The target is a bacterial DUF5615 domain-containing protein, and the sequence used may be one domain of it. Its binding site spans helices rich in charged residues, a mostly hydrophobic patch on the strands, and several polar loops.

Target sequence: MRILADENIDAQLVLELRNLGEDVVFIAELNPGIKDQEVFDIASVEKRILLTSDKDFGEIVFRQKKITEGVILLRLSGLSISNKISKLLTLIKDHKPEIPHSFSVVTKNNIRIRRR

The binder is an antibody Fv, which starts as: VH: QVQLVQSGAEVKKPGSSVKVSCKASGYTFTSYNIHWVRQAPGQGLEWMGEINPLLNVTDYNQRFKGRVTITADESTSTAYMELSSLRSEDTAVYYCARWISRLQTGFAIWGQGTLVTVSS VL: DIVMTQTPLSLSVTPGQPASISCRSSQSQPPDVYYVELHWYLQKPGQSPQLLIYEDSNRFSGVPDRFSGSGSGTDFTLKISRVEAEDVGVYYCMQETNLSYTFGQGTKLEIK

Co-folded model of the target and the binder:
Amino acid sequence: MRILADENIDAQLVLELRNLGEDVVFIAELNPGIKDQEVFDIASVEKRILLTSDKDFGEIVFRQKKITEGVILLRLSGLSISNKISKLLTLIKDHKPEIPHSFSVVTKNNIRIRRR
Amino acid sequence: QVQLVQSGAEVKKPGSSVKVSCKASGYTFTSYNIHWVRQAPGQGLEWMGEINPLLNVTDYNQRFKGRVTITADESTSTAYMELSSLRSEDTAVYYCARWISRLQTGFAIWGQGTLVTVSS
Amino acid sequence: DIVMTQTPLSLSVTPGQPASISCRSSQSQPPDVYYVELHWYLQKPGQSPQLLIYEDSNRFSGVPDRFSGSGSGTDFTLKISRVEAEDVGVYYCMQETNLSYTFGQGTKLEIK
């Protein structure tokens, strides 16, 4: 998958996705502190799935029907980095064909995927 | 440091409107939504709606749709809640509130509250 | 609409004893809901509400560790392991979804 990871994503999660062979652009490596509109523009132009922990930004991006390839929202506050990795990799391993054009939410207790 | 300061108490007649202000300081105003919550005397809390001040996107509790208007003025770092067609049951303390952070939800920052009394 | 029901509505507790407050959703989530998170607030007499527990179980900064939140889905619990005099007030749960925010009716805690 082609993924754009928002600045709020742990770098270790990006590393693990790349180790699985996913094409990940990470905002913190590209242009730290860029504004939400610029992140949206990159996701649109490069046709990337947005990976974020920001609920409101994820919702706004997904509402932009013509532009986003999908959103992955992580709601994993309070988990160790190893547990966050495990939850994200479960999404990728078990649900990869469902992620494009969907809003996918990973919480401590479940995965919910809503197709557009 | 991070503060929400609201306008003072108001007394209104039935059928009129009220506009409550919420001035933010100590953070970048456009980075966070402002929420409005009310509490009638001796009653519980009720969420009214929210605004994203950067994009001017609003969401309302359906119970108030058509009567509540939430706006924001970036130049003054101030959000507003206007409630129209007031009734006696709209007598309440009105609060503005903000999340912990962009990543952690839950209302950690509250205004001091504004008492609106609707009486004839 | 979803109703959040708290039990009990009133609690009278001897200092040093535990207390438990339950919060339950009236129904399972609608199809257009992407996520659900639960928060707990305390409103002390004459004050604005203050956050205790956010996102189901996380203690907010400065909240004593005698407060804990647990649960998932439709059933949530706030526990106070040892009630103290400063814990007096009204406790509210609040369910957050992508569509709305819904408070429980509140639980008044008093010292007996």

All structures here, and all gains, losses and neutral effects, are computed estimates rather than measurements. Numbering runs sequentially along each chain and follows no antibody scheme. Binder residues are marked VH or VL, and unmarked residues belong to the target.

The first mutant changes VH leucine 103 to threonine in CDR-H3, and the predicted effect is beneficial. Leucine lies against Asn8, Ser53 and Asp54. Threonine keeps the first two contacts and adds a backbone hydrogen bond with Arg75. A smaller, polar side chain plausibly suits these polar surroundings better. This mutant becomes the parent sequence, the design on which further edits are made and judged.

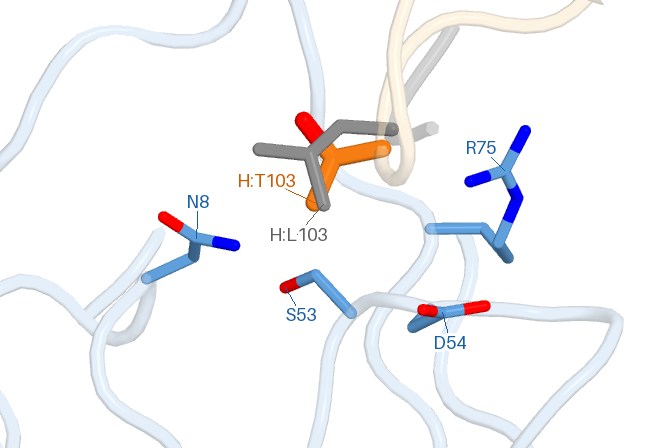
VH leucine 103 to threonine, with the old side chain gray, the new one orange, and the target's Asn8, Ser53, Asp54 and Arg75 blue. In every panel, a dashed line is a polar contact in that particular model; the description keeps to bonds found in a majority of the models.

In terms of predicted binding, VL tyrosine 34 to leucine in CDR-L1 improves on the parent sequence. Tyrosine rests on the strand residues Phe103, Val105 and Arg114, and hydrogen-bonds to the last. Leucine gives up that bond but touches all three plus Arg112, which also gains contacts with VL Gln29 and VL Pro30. The compact hydrophobic side chain may let the loop settle more closely against the strands. The edit is kept.

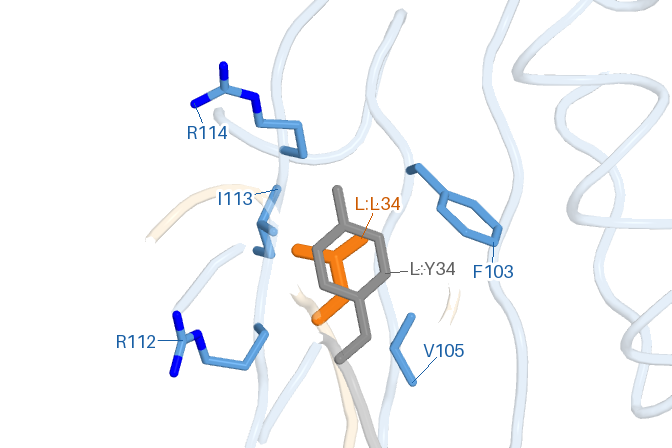
VL tyrosine 34 to leucine, beside Phe103, Val105, Arg112 and Arg114.

VL asparagine 98 to aspartate, in CDR-L3, is modelled as a probably neutral change. Both residues make a backbone hydrogen bond with Arg63. Aspartate adds a salt bridge to Arg114 but sits near the negative Glu59, so attraction and repulsion may cancel. The parent sequence stays as it is.

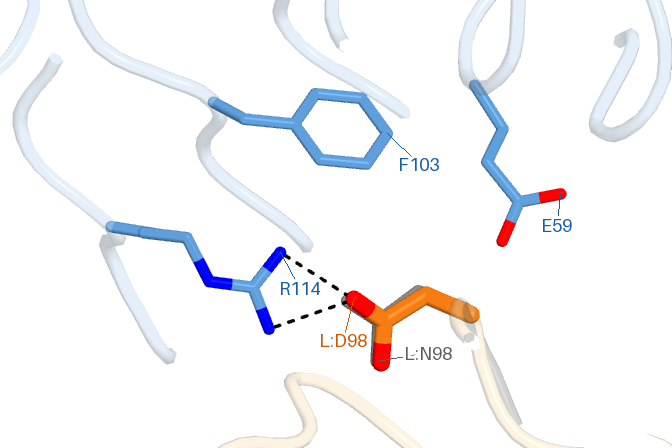
VL asparagine 98 to aspartate, with Glu59, Phe103 and Arg114.

For VH asparagine 33 to histidine in CDR-H1, the computed effect is inconsequential. Asparagine touches the helix residue Asp56, and histidine keeps that contact while adding a hydrogen bond. Asparagine makes such a bond in the starting model too, so histidine may offer little that is new. The edit is not carried forward.

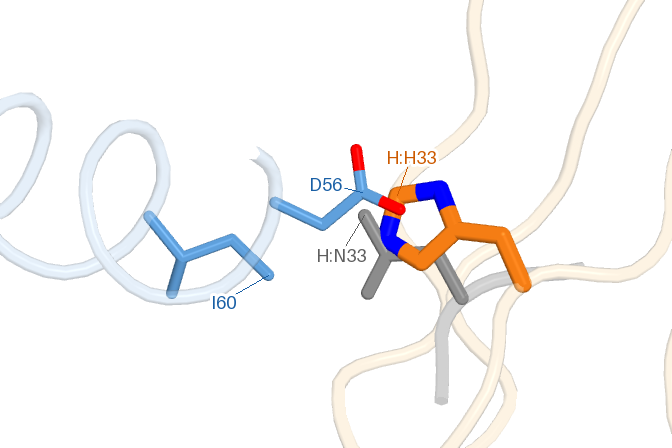
VH asparagine 33 to histidine, near Asp56 and Ile60.

Changing VH arginine 102 to lysine in CDR-H3 is neither a gain nor a loss in predicted binding. Arginine forms salt bridges with Asp36 and Asp54, whereas lysine bridges only to Asp36 and still lies against Asp54. A flexible, positive side chain seems to be enough for this acidic pair. The parent sequence retains arginine.

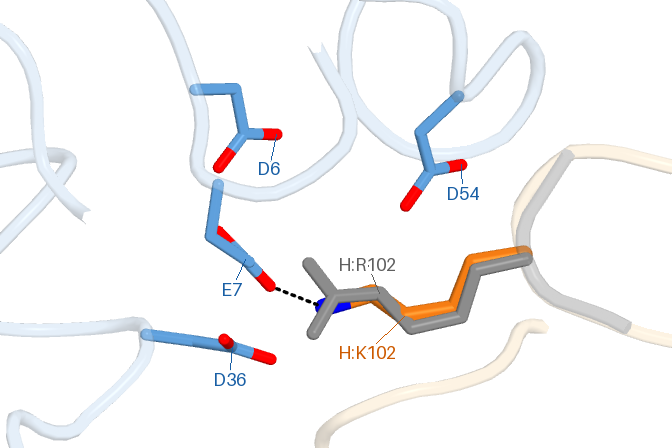
VH arginine 102 to lysine, among Asp6, Glu7, Asp36 and Asp54.

At the same position, VH arginine 102 to tyrosine is expected to give a far worse binder. The mutant cannot be placed reliably on the target, so its contacts are unknown. Tyrosine has no charge with which to replace the salt bridges to Asp36 and Asp54, and the tolerance of lysine suggests that charge is what matters. The edit is dropped.

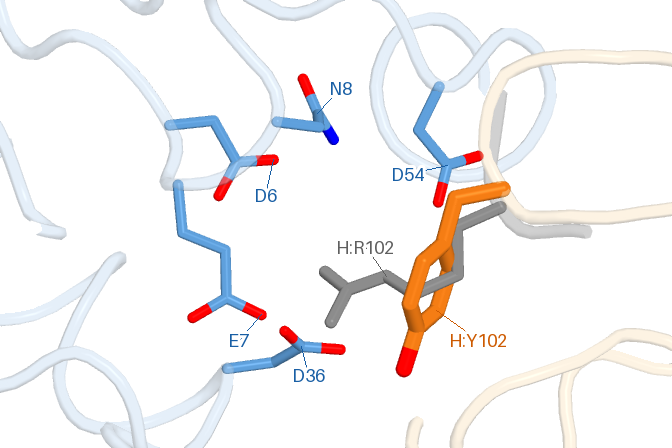
VH arginine 102 to tyrosine, with Asp6, Glu7, Asn8, Asp36 and Asp54.

The mutant with VH valine 57 to threonine, in CDR-H2, comes out about level in the predictions. Valine touches Ile60 and Gln64, while the similarly shaped but more polar threonine holds no consistent contact with the target. Those contacts appear to count for little in this parent sequence. Valine stays.

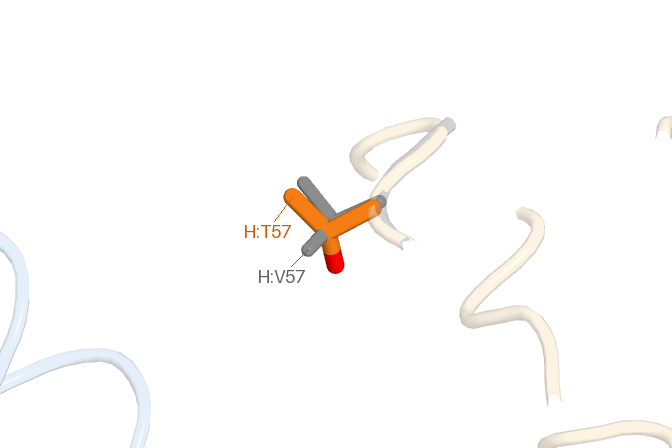
VH valine 57 to threonine, with the old binder laid onto the new pose and no target residue near enough to draw.

For predicted binding, VH leucine 55 to phenylalanine in CDR-H2 is a large improvement over the parent sequence. Leucine contacts Phe40 and Val61, whereas phenylalanine lies against Asp36, Gln37, Phe57 and Ile60 in the helices. The broad ring probably covers this surface more fully, with Phe57 as an aromatic partner and Ile60 as an aliphatic one. The edit joins the parent sequence.

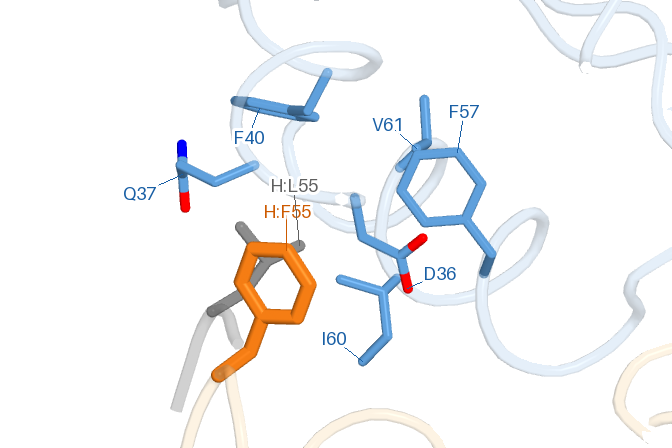
VH leucine 55 to phenylalanine, amid Asp36, Gln37, Phe40, Phe57, Ile60 and Val61.

VH threonine 105 to valine, in CDR-H3, is predicted to make a worse binder. Threonine hydrogen-bonds to Arg75, while valine only presses against Arg75 and Lys55. Backbone hydrogen bonds from VH Thr103 to Arg75 and from VL Asp32 to Arg114 also disappear, although VL Glu96 gains a salt bridge to Arg75. A methyl group is probably a poorer neighbour than a hydroxyl for two charged side chains. Threonine is retained.

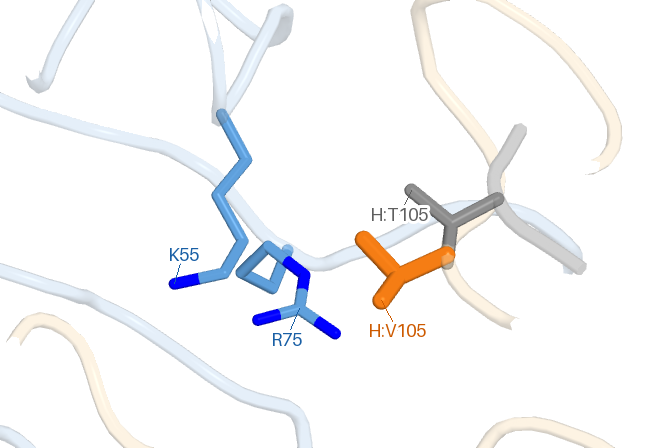
VH threonine 105 to valine, next to Lys55 and Arg75.

VH valine 57 to threonine is tried again, now with VH Phe55 present, and the computed verdict is detrimental. Valine only grazes Ile60 and Arg63, and threonine is similarly marginal at Ile60 and Gln64. Nearby, VH Phe55 loses its contact with Gln37, but these small shifts do not clearly explain the result. The same edit can fare differently in a different parent sequence. It is not kept.

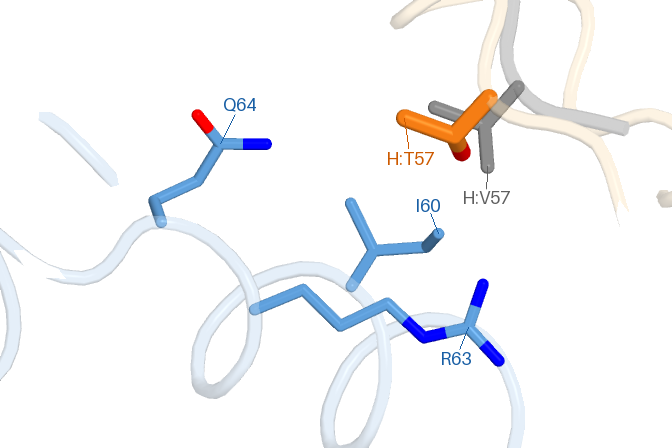
VH valine 57 to threonine, with Ile60, Arg63 and Gln64.

In modelled binding, VL glutamate 37 to aspartate in CDR-L1 neither gains nor loses ground. Glutamate both lies against Arg75 and forms a salt bridge with it, and the shorter aspartate keeps only the bridge. Around it, VL Tyr35 and VL Glu96 pick up contacts with Arg75 as VH Thr103 loses its own. Retaining the charge may be what makes the shortening tolerable. The parent sequence is unchanged.

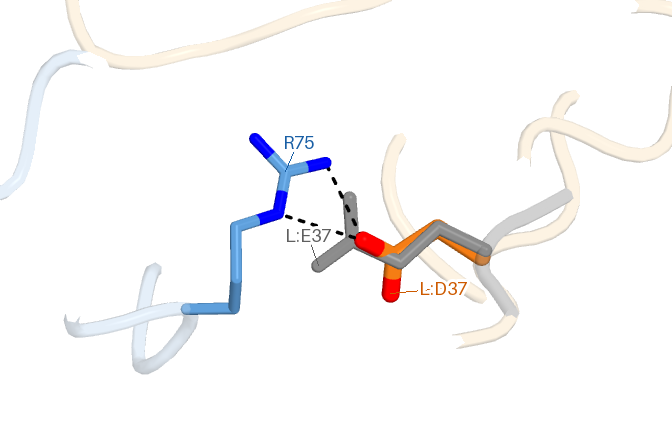
VL glutamate 37 to aspartate, beside Arg75.

VH asparagine 33 to arginine is probably neutral, according to the prediction. Asparagine touches Asp56 and, in this parent sequence, hydrogen-bonds to it. Arginine forms salt bridges with Asp56 and Glu59 but also approaches the positive Arg63, which may offset the benefit. VH Phe55 again loses Gln37, so that loss need not be harmful by itself. Asparagine stays.

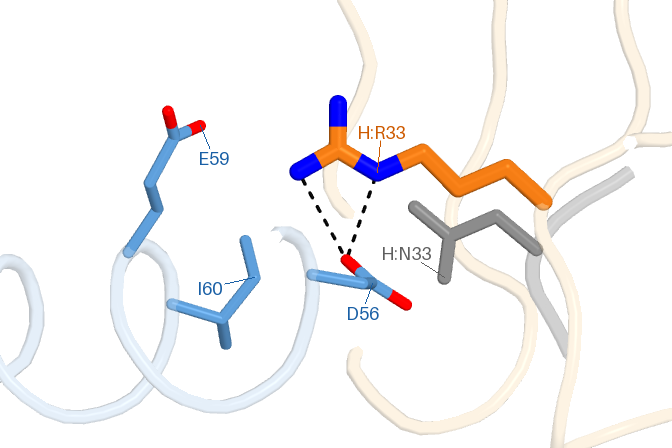
VH asparagine 33 to arginine, near Asp56, Glu59 and Ile60.

The predicted verdict on VH tryptophan 99 to tyrosine, in CDR-H3, is beneficial. Tryptophan lies across Lys55 and Asp56, while tyrosine leaves Asp56 and both touches and hydrogen-bonds to Lys55. Elsewhere, VL Tyr35 gains a hydrogen bond to Glu59 and VL Asp56 a salt bridge to Lys108, while VL Asp32 and VL Thr97 lose backbone bonds to the target. The smaller ring and its hydroxyl may fit the lysine better, though the wider shifts could also contribute. The edit is carried forward.

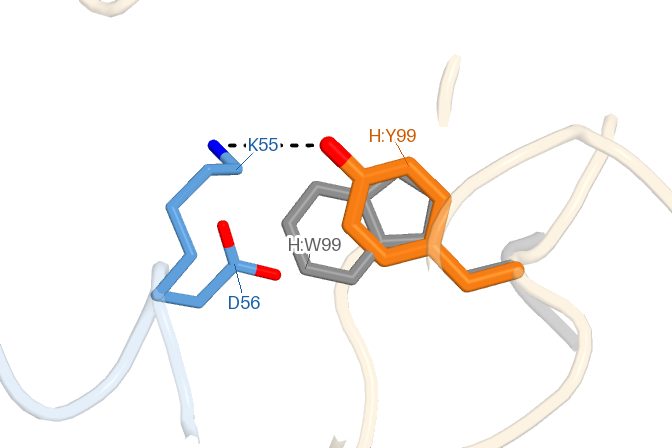
VH tryptophan 99 to tyrosine, with the target's Lys55 and Asp56.

VL asparagine 58 to tyrosine, in CDR-L2, leaves expected binding on a par with the parent sequence. Asparagine just brushes the loop residues Ser77 and Gly78. Tyrosine rests on both and hydrogen-bonds to Lys108 and the Ser77 backbone. However, VH Thr105, VL Gln29 and VL Glu55 lose hydrogen bonds with Arg75, Arg112 and Lys108 respectively, which suggests an even trade. The edit is set aside.

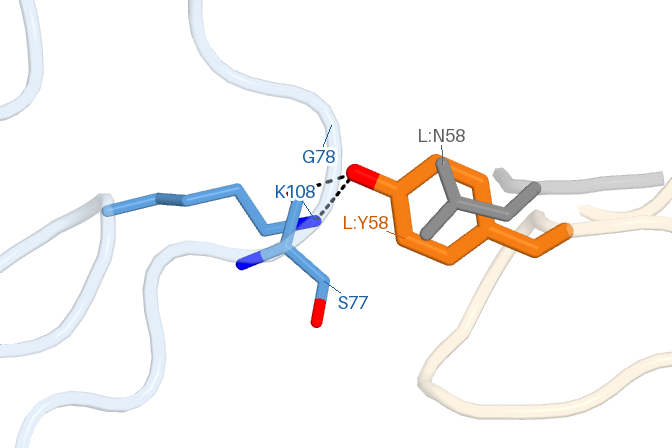
VL asparagine 58 to tyrosine, alongside Ser77, Gly78 and Lys108.

VL glutamate 37 to tyrosine is modelled as a worse binder. Tyrosine lies against Arg75 and hydrogen-bonds to its backbone, but the salt bridge is gone. VH Phe55 also shifts from Gln37 and Phe57 toward Phe40, Val61 and Gln64. Since aspartate is tolerated here, the missing negative charge is a likely cause. Glutamate is retained.

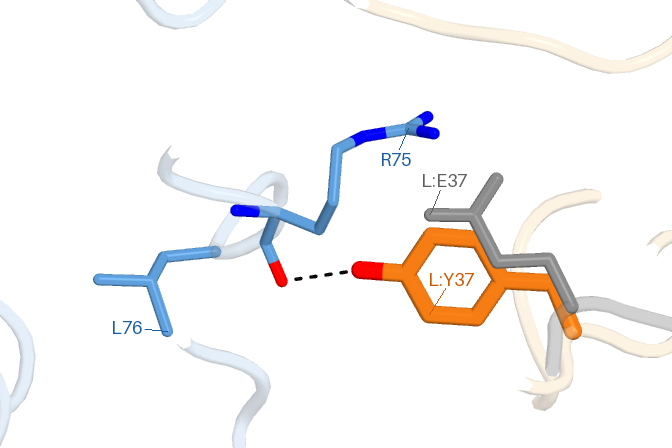
VL glutamate 37 to tyrosine, with Arg75 and Leu76.

The best design of the series combines VH leucine 55 to phenylalanine, VH tryptophan 99 to tyrosine, VH leucine 103 to threonine and VL tyrosine 34 to leucine. It is predicted to bind far better than the starting design, and its interface is modelled with confidence.

Its sequence is: VH: QVQLVQSGAEVKKPGSSVKVSCKASGYTFTSYNIHWVRQAPGQGLEWMGEINPLFNVTDYNQRFKGRVTITADESTSTAYMELSSLRSEDTAVYYCARYISRTQTGFAIWGQGTLVTVSS VL: DIVMTQTPLSLSVTPGQPASISCRSSQSQPPDVLYVELHWYLQKPGQSPQLLIYEDSNRFSGVPDRFSGSGSGTDFTLKISRVEAEDVGVYYCMQETNLSYTFGQGTKLEIK

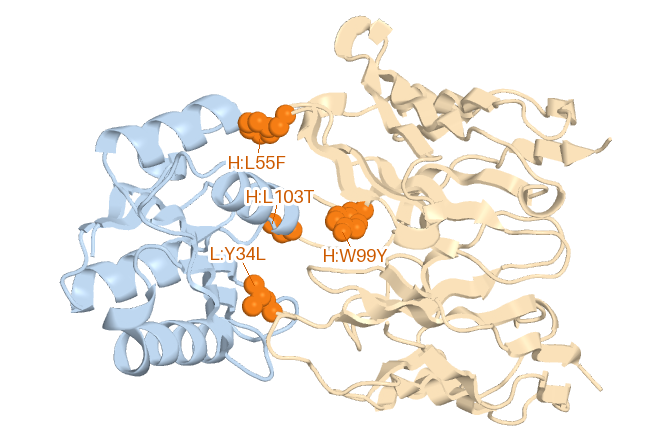
The whole final complex, with the target pale blue, the binder pale orange, and side chains that differ from the start as orange spheres.

Against this target, the predictions favor two well-fitted hydrophobic contacts: an aromatic ring at VH 55 against Phe57 and Ile60, and a compact leucine at VL 34 against Phe103 and Val105. They also favor matched charges, with arginine or lysine at VH 102 facing Asp36 and Asp54, and glutamate or aspartate at VL 37 facing Arg75. In CDR-H3 they prefer hydroxyl-bearing residues, namely tyrosine at VH 99 for Lys55 and threonines at VH 103 and VH 105 near Arg75. VL Tyr35, VL Glu96 and VL Tyr101 also engage Lys55, though no mutant tests them.

The predictions argue against replacing the charge at VH 102 or VL 37 with tyrosine, placing valine at VH 105, or placing threonine at VH 57 once VH Phe55 is present. Extra polar contacts at VH 33, VL 58 and VL 98 bring no predicted gain, so a new bond is best weighed against nearby like charges and any contacts lost elsewhere.